# Reading a nanobody interface through its mutations

The target was a DUF4325 domain-containing protein from Photobacterium galatheae. Its binding site combined strand residues, notably V74 to V77, with nearby loops and helical residues such as R71, R84 and K88. The binder was a nanobody, numbered here sequentially along its chain.

Target sequence: MICFNEPIEITKKFNGLSTREGGAEARKYLLNCLNTENNIIIDLGNINLSPSFADECIGRLVEAIGLDQFRARVKLVNVSVSSRTLLKLVIYQRAKLTS

Starting nanobody: QVQLVESGGGLVQAGGSLRLSCAASGRTEDIFYMGWFRQAPGKERDIVAAINVLVDLIYYADSVKGRFTISRDNAKNTVYLQMNSLKPEDTAVYYCNAEEYRSRTKKVYSSWGQGTQVTVSS

Predicted structure:
Amino acid sequence: MICFNEPIEITKKFNGLSTREGGAEARKYLLNCLNTENNIIIDLGNINLSPSFADECIGRLVEAIGLDQFRARVKLVNVSVSSRTLLKLVIYQRAKLTS
Amino acid sequence: QVQLVESGGGLVQAGGSLRLSCAASGRTEDIFYMGWFRQAPGKERDIVAAINVLVDLIYYADSVKGRFTISRDNAKNTVYLQMNSLKPEDTAVYYCNAEEYRSRTKKVYSSWGQGTQVTVSS
Repeated sequence: MICFNEPIEITKKFNGLSTREGGAEARKYLLNCLNTENNIIIDLGNINLSPSFADECIGRLVEAIGLDQFRARVKLVNVSVSSRTLLKLVIYQRAKLTS
Repeated sequence: QVQLVESGGGLVQAGGSLRLSCAASGRTEDIFYMGWFRQAPGKERDIVAAINVLVDLIYYADSVKGRFTISRDNAKNTVYLQMNSLKPEDTAVYYCNAEEYRSRTKKVYSSWGQGTQVTVSS
């Protein structure tokens, strides 16, 4: 699976968008992309993410690679208004755990 | 389609401060990322600071952490770079950058300003 130069459409690639299991699956995919690409773009589909999915997919990604790497290598696009606040929260919570 | 206009550059003594502004105009509704880059004579253009405006996630290059602060106007499409404790090595042309995501094409488009000169004398 090739990850470069195209936004990764998470909402089209994974079915469990409301569960921790689905979020963990998506996170594992994103980590594999980061092993082969310097930068990735994540398209969140302009849908309202559940707290469980947002934390498992994005929050724990921040925890895994650290906030500095996340800031430098990951761009989030197509983020619904309600998910913006949620993502800020899960990113900051996990960033505190890694510093 | 997005026009960027930088201002605030100039000549300043080492240890001084400057504040850069970048106003975005035109078709701005799809902007997700704005930032500052700089290019010194004989060097490549390097990132200085950036913000993902959807989630307010801010990045700083190591060389400017603690001295520079990026911020944006609550009303929208203007970003600022507050540069404190300036050093001669901060001398460069500073460029504003904005990126848009257009869901119809699923592509990221990048726009650049014309640049503003910052010169720090010793």

No binding was measured; every structure and outcome came from computational prediction. Each mutant was built on the working design, the best nanobody so far, and compared with it.

## 1. V55A

Against the working design, V55A likely lost heavily on binding. This CDR2 valine had only grazed target L76, R84, L87 and K88, yet alanine left no reliable pose. Even light nonpolar contact may have mattered here.

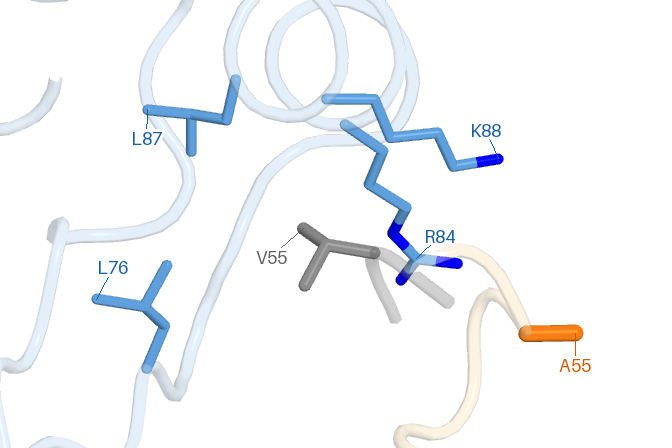
V55A overlaid on the earlier pose near target L76, R84, L87 and K88, with the old side chain gray, the new orange and the target blue. Each close-up shows one of several predicted models, with close polar atoms joined by dashes; the text goes by what most predictions agree on, which may be fewer bonds.

## 2. Y33P and L54T

Honestly, the Y33P/L54T mutant looked like a big step backward in the prediction. Y33 in CDR1 had rested on target K75, and L54 in CDR2 on target V79 and R84. The mutant could not be placed confidently. Proline's backbone restriction or threonine's shorter reach could have been responsible.

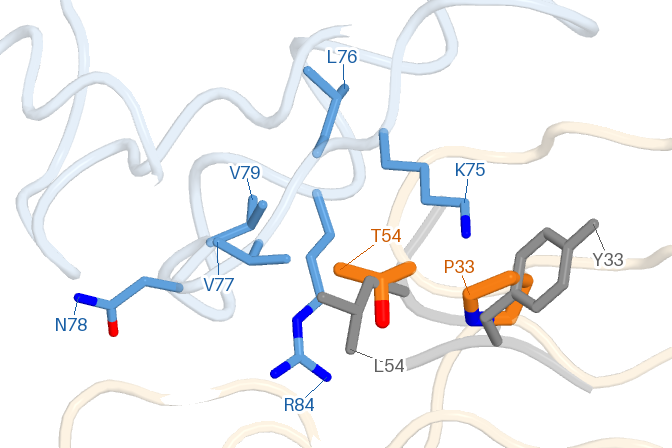
Y33P and L54T overlaid on the earlier pose near target K75, V79 and R84.

## 3. Y101K

Given Y101K, the mutant was expected to fall short of the working design in binding. This CDR3 tyrosine had covered target P7, D43, V77 and N78 and hydrogen-bonded to D43. Lysine gave no dependable pose, suggesting that a charge complementary to D43 could not replace the ring.

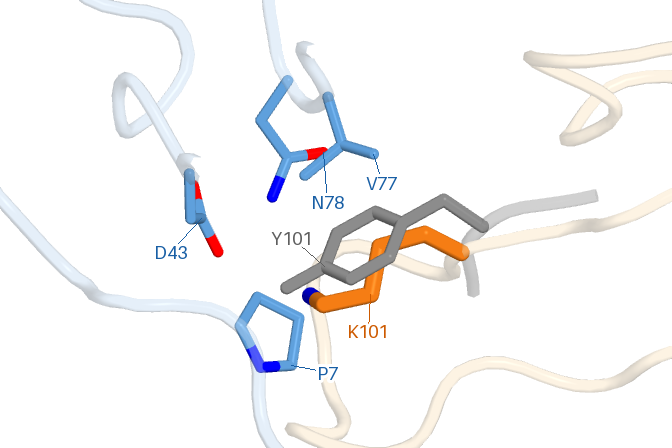
Y101K beside target P7, D43, V77 and N78.

## 4. I58L

Benchmarked against the working design, I58L ranked about equally for predicted binding and was not kept. Both residues hydrogen-bonded to target R71 through the CDR2 backbone, a contact that needs no particular side chain.

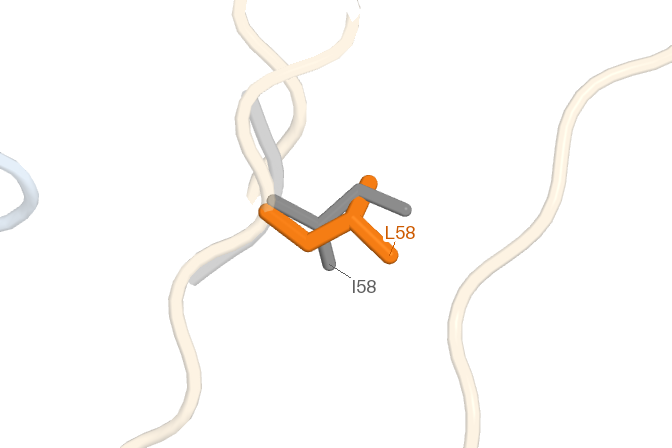
I58L, with no target residue close enough to draw.

## 5. K107R

Predicted affinity for K107R went up, and it became the working design. Neither residue at this CDR3 position touched the target consistently, so the contacts did not explain the gain.

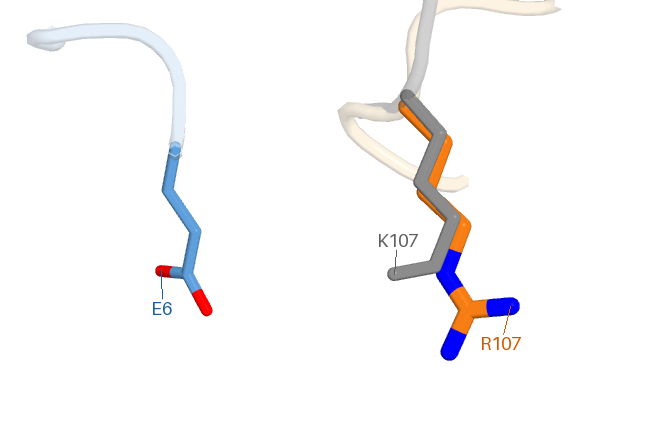
K107R near target E6.

## 6. D56W

D56W likely lost to the working design on binding by a wide margin. The CDR2 aspartate had formed a salt bridge with target K88. Bulky, neutral tryptophan cannot make that pair, which may explain why no convincing pose emerged.

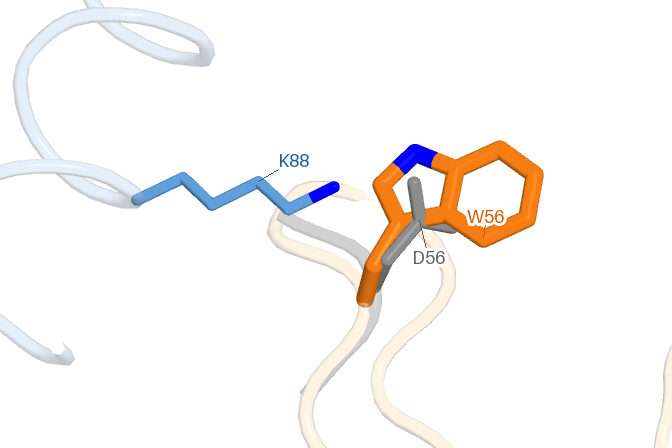
D56W beside target K88.

## 7. N52Q

The N52Q mutant looked like a large improvement in predicted binding and became the working design. In CDR2, asparagine had hydrogen-bonded to the backbone of target L76. Glutamine kept that bond, added one to the backbone of V74 and lay against K75. Its extra methylene probably let the amide engage the strand more fully.

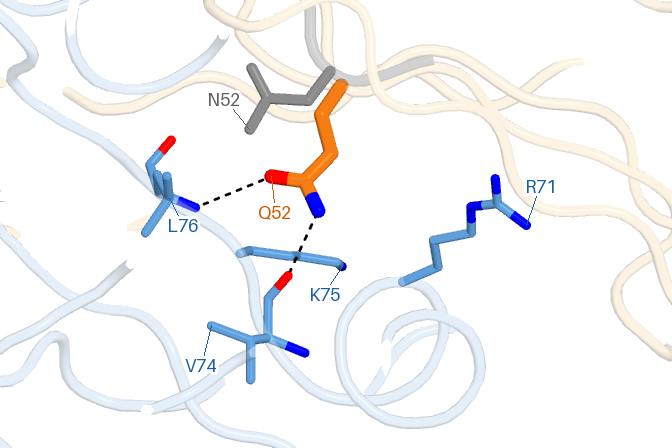
N52Q beside target R71, V74, K75 and L76.

## 8. L54S and E99Y

Given L54S and E99Y, binding was expected to fall far short of the working design. S54 kept contact with target V79 and made hydrogen bonds involving L76 and R84, but lost leucine's packing on R84. In CDR3, Y99 traded the salt bridge with target K75 for a bond to the backbone of target I2. The new hydrogen bonds apparently did not compensate, though neither mutation could be blamed individually.

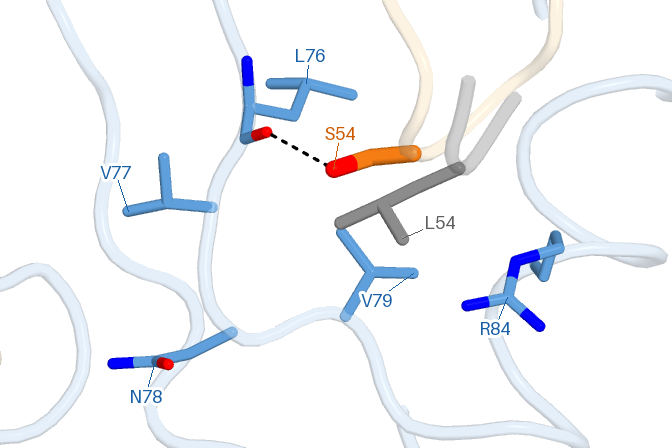
L54S beside target L76, V79 and R84.

## 9. Y33E and V108L

The Y33E/V108L mutant ranked level with the working design for predicted binding and was set aside. E33 still lay against target K75 and added a salt bridge, but the nanobody's E99 lost its own to that lysine. In CDR3, L108 reached target P7 as well as I41. Gains and losses may have cancelled.

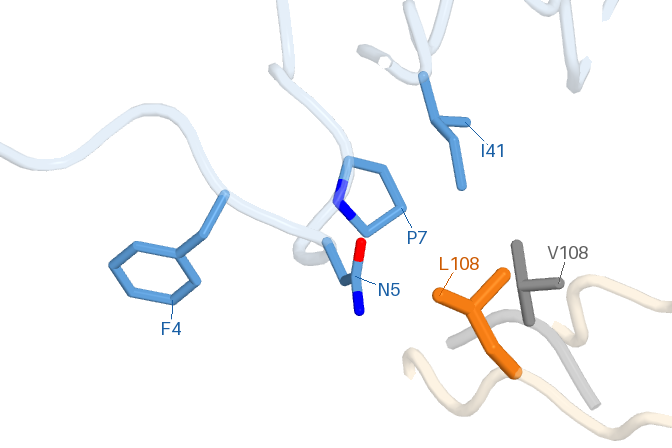
V108L beside target P7 and I41.

## 10. Q52F

Predicted affinity for Q52F went down sharply. Phenylalanine has no amide to bond with the backbone of target V74 and L76, and the model found no reliable pose. This position seemed to need hydrogen bonding more than bulk.

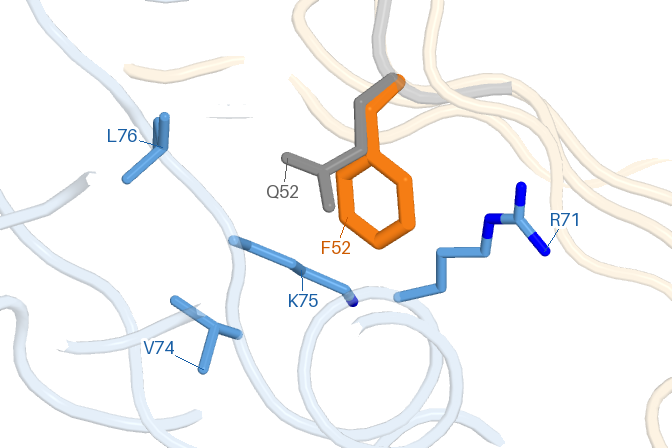
Q52F overlaid on the earlier pose near target V74, K75 and L76.

## 11. V108Y

Against the working design, V108Y likely lost on binding. Tyrosine still touched target I41, but nanobody L54, Y101 and K106 lost packing on target R84, D43 and E9, respectively. The large ring may have shifted the fit.

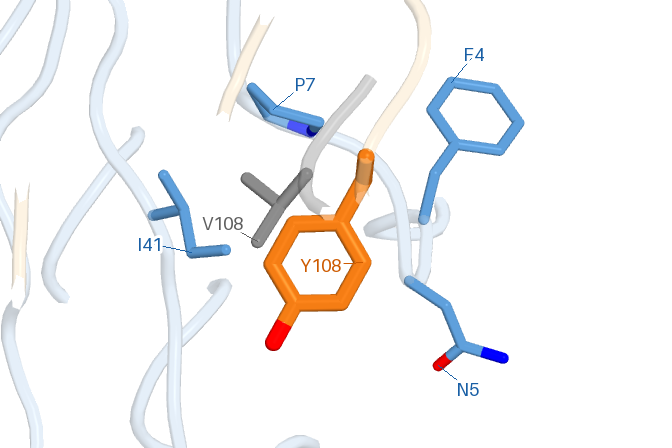
V108Y beside target P7 and I41.

## 12. Y101A and R107L

In the model, the Y101A/R107L mutant looked like a major step backward. A101 reached only target V77, giving up P7, N78 and the hydrogen bond to D43. R107 had merely brushed target P7, and leucine made no lasting contact. The missing ring was the likelier cause, consistent with Y101K.

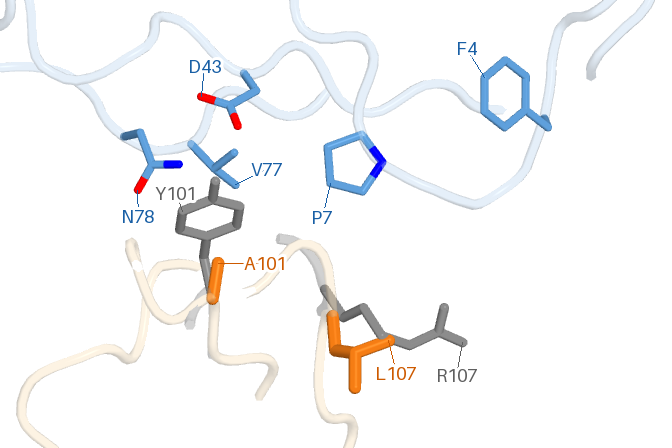
Y101A and R107L near target P7, D43, V77 and N78.

## 13. Y109R

Given Y109R, the mutant was expected to roughly equal the working design in binding, and it was not kept. Neither side chain at this CDR3 position engaged the target steadily, which probably explains the tolerance.

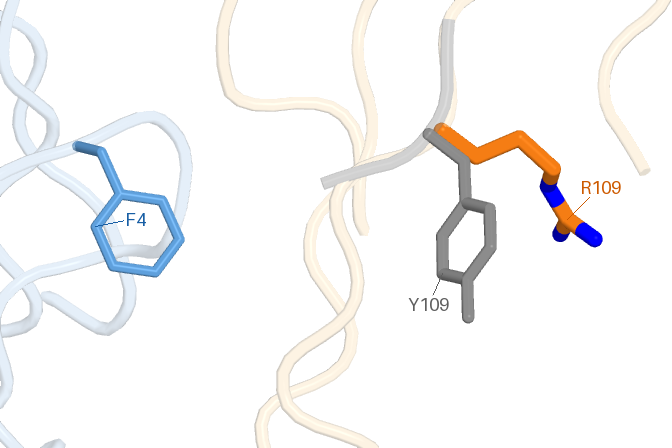
Y109R near target F4.

## 14. V55P

Benchmarked against the working design, V55P ranked far lower for predicted binding. Valine by now nestled against target L76 and L87. Proline kept only L76, and nanobody L54 lost target V79. The ring may have distorted CDR2 while covering the nonpolar patch less well.

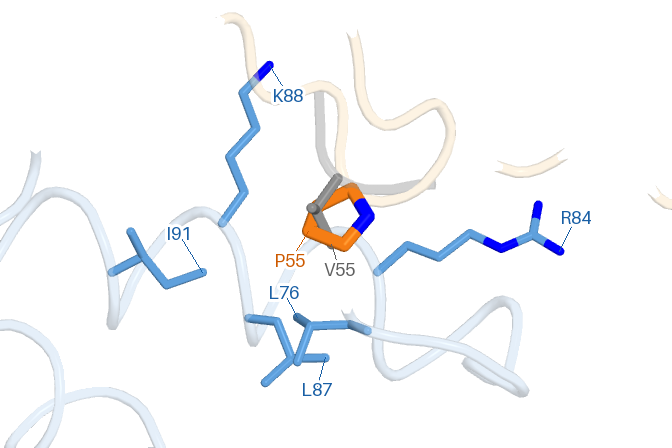
V55P beside target L76, R84, L87, K88 and I91.

## 15. L57I and Y101N

Predicted affinity for L57I/Y101N dropped steeply, and no trustworthy pose remained. L57 in CDR2 had packed against target F70, while Y101 had spanned target P7, D43, V77 and N78. Asparagine can hydrogen-bond but offers little surface. That fitted the earlier losses at 101, although isoleucine's different branching might have contributed.

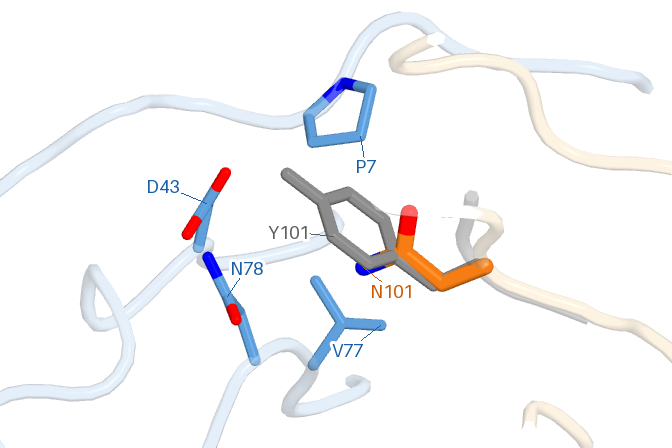
Y101N overlaid on the earlier pose near target P7, D43, V77 and N78.

## 16. L54Q and E99Q

Against the working design, L54Q/E99Q likely won on binding, and both mutations were carried forward. Q54 stayed against target R84 but left V79. Q99 replaced the salt bridge to target K75 with a hydrogen bond, and framework K65 regained a salt bridge with target D68. Glutamine roughly preserved each side chain's reach, which may have suited these partly polar surroundings. Neither mutation was tested alone.

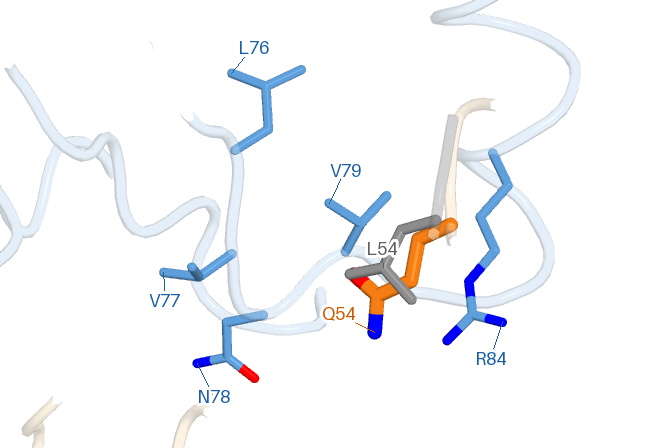
L54Q beside target L76, V79 and R84.

## 17. Y33T and N97F

Honestly, the Y33T/N97F mutant looked like a step backward for predicted binding. Threonine only skimmed target K75, where tyrosine had packed, and nanobody Q99 lost its bond to that lysine. Position 97 in CDR3 had no stable target contact either way. A looser hold on K75 was a plausible cause, but an indirect effect of F97 remained possible.

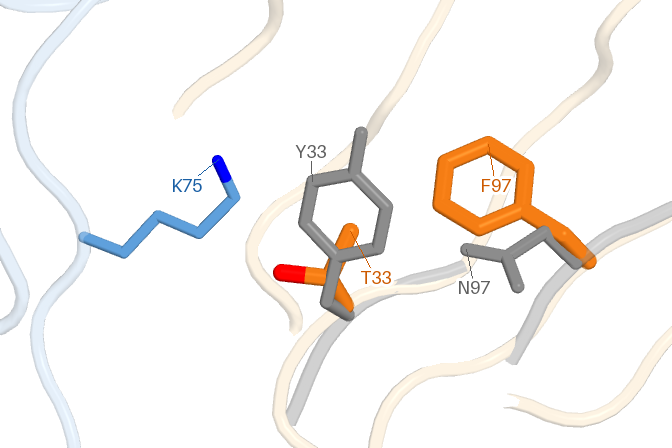
Y33T and N97F with target K75.

## 18. V55I and R107K

Given V55I and R107K, the mutant was expected to bind about as well as the working design, and it was not adopted. I55 kept target L76 but lost L87, while K107 just brushed target E6. Restoring lysine brought no net penalty, so arginine's earlier advantage may have depended on context or been offset here.

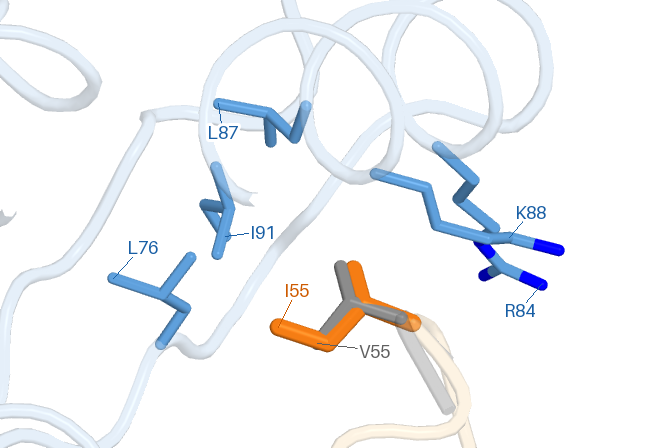
V55I beside target L76, R84, L87, K88 and I91.

## The resulting design

The best design was mutant 16, carrying N52Q, L54Q, E99Q and K107R. Its predicted binding was far better than that of the starting nanobody, and its interface was modelled with confidence.

Final nanobody: QVQLVESGGGLVQAGGSLRLSCAASGRTEDIFYMGWFRQAPGKERDIVAAIQVQVDLIYYADSVKGRFTISRDNAKNTVYLQMNSLKPEDTAVYYCNAQEYRSRTKRVYSSWGQGTQVTVSS

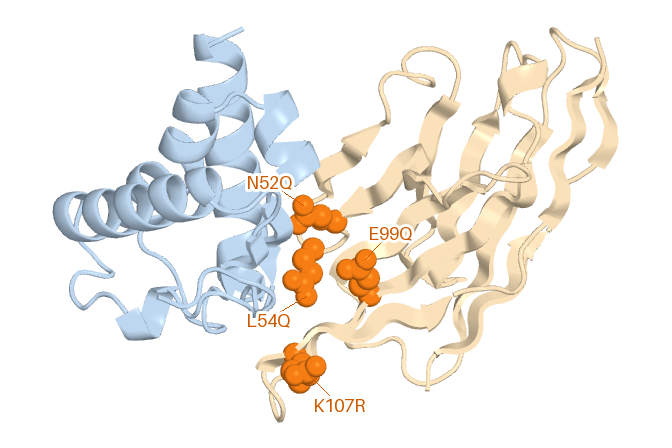
The final complex, with the target pale blue, the nanobody pale orange and the changed side chains as orange spheres.

## What this target wants

The predictions favored an interface carried by CDR2 and CDR3. In CDR2, that meant glutamine at 52 to hydrogen-bond with the backbone of target V74 and L76, a branched nonpolar residue at 55 against L76, and aspartate at 56 opposite K88. In CDR3, it meant tyrosine at 101, covering target P7, V77 and N78 while bonding to D43, and a modest aliphatic residue at 108 against I41.

Target K75 appeared to suit a side chain at 33 long enough to lie against it, along with a polar partner at 99. Glutamines at 54 and 99 were favored as a pair. Arginine at 107 helped once for unclear reasons, and positions 58 and 109 tolerated the substitutions tried.

The predictions argued against large aromatics at 52, 56 and 108, alanine or proline at 55, and giving up the ring at 101. Serine or threonine at 54 also fared poorly, though only in double mutants.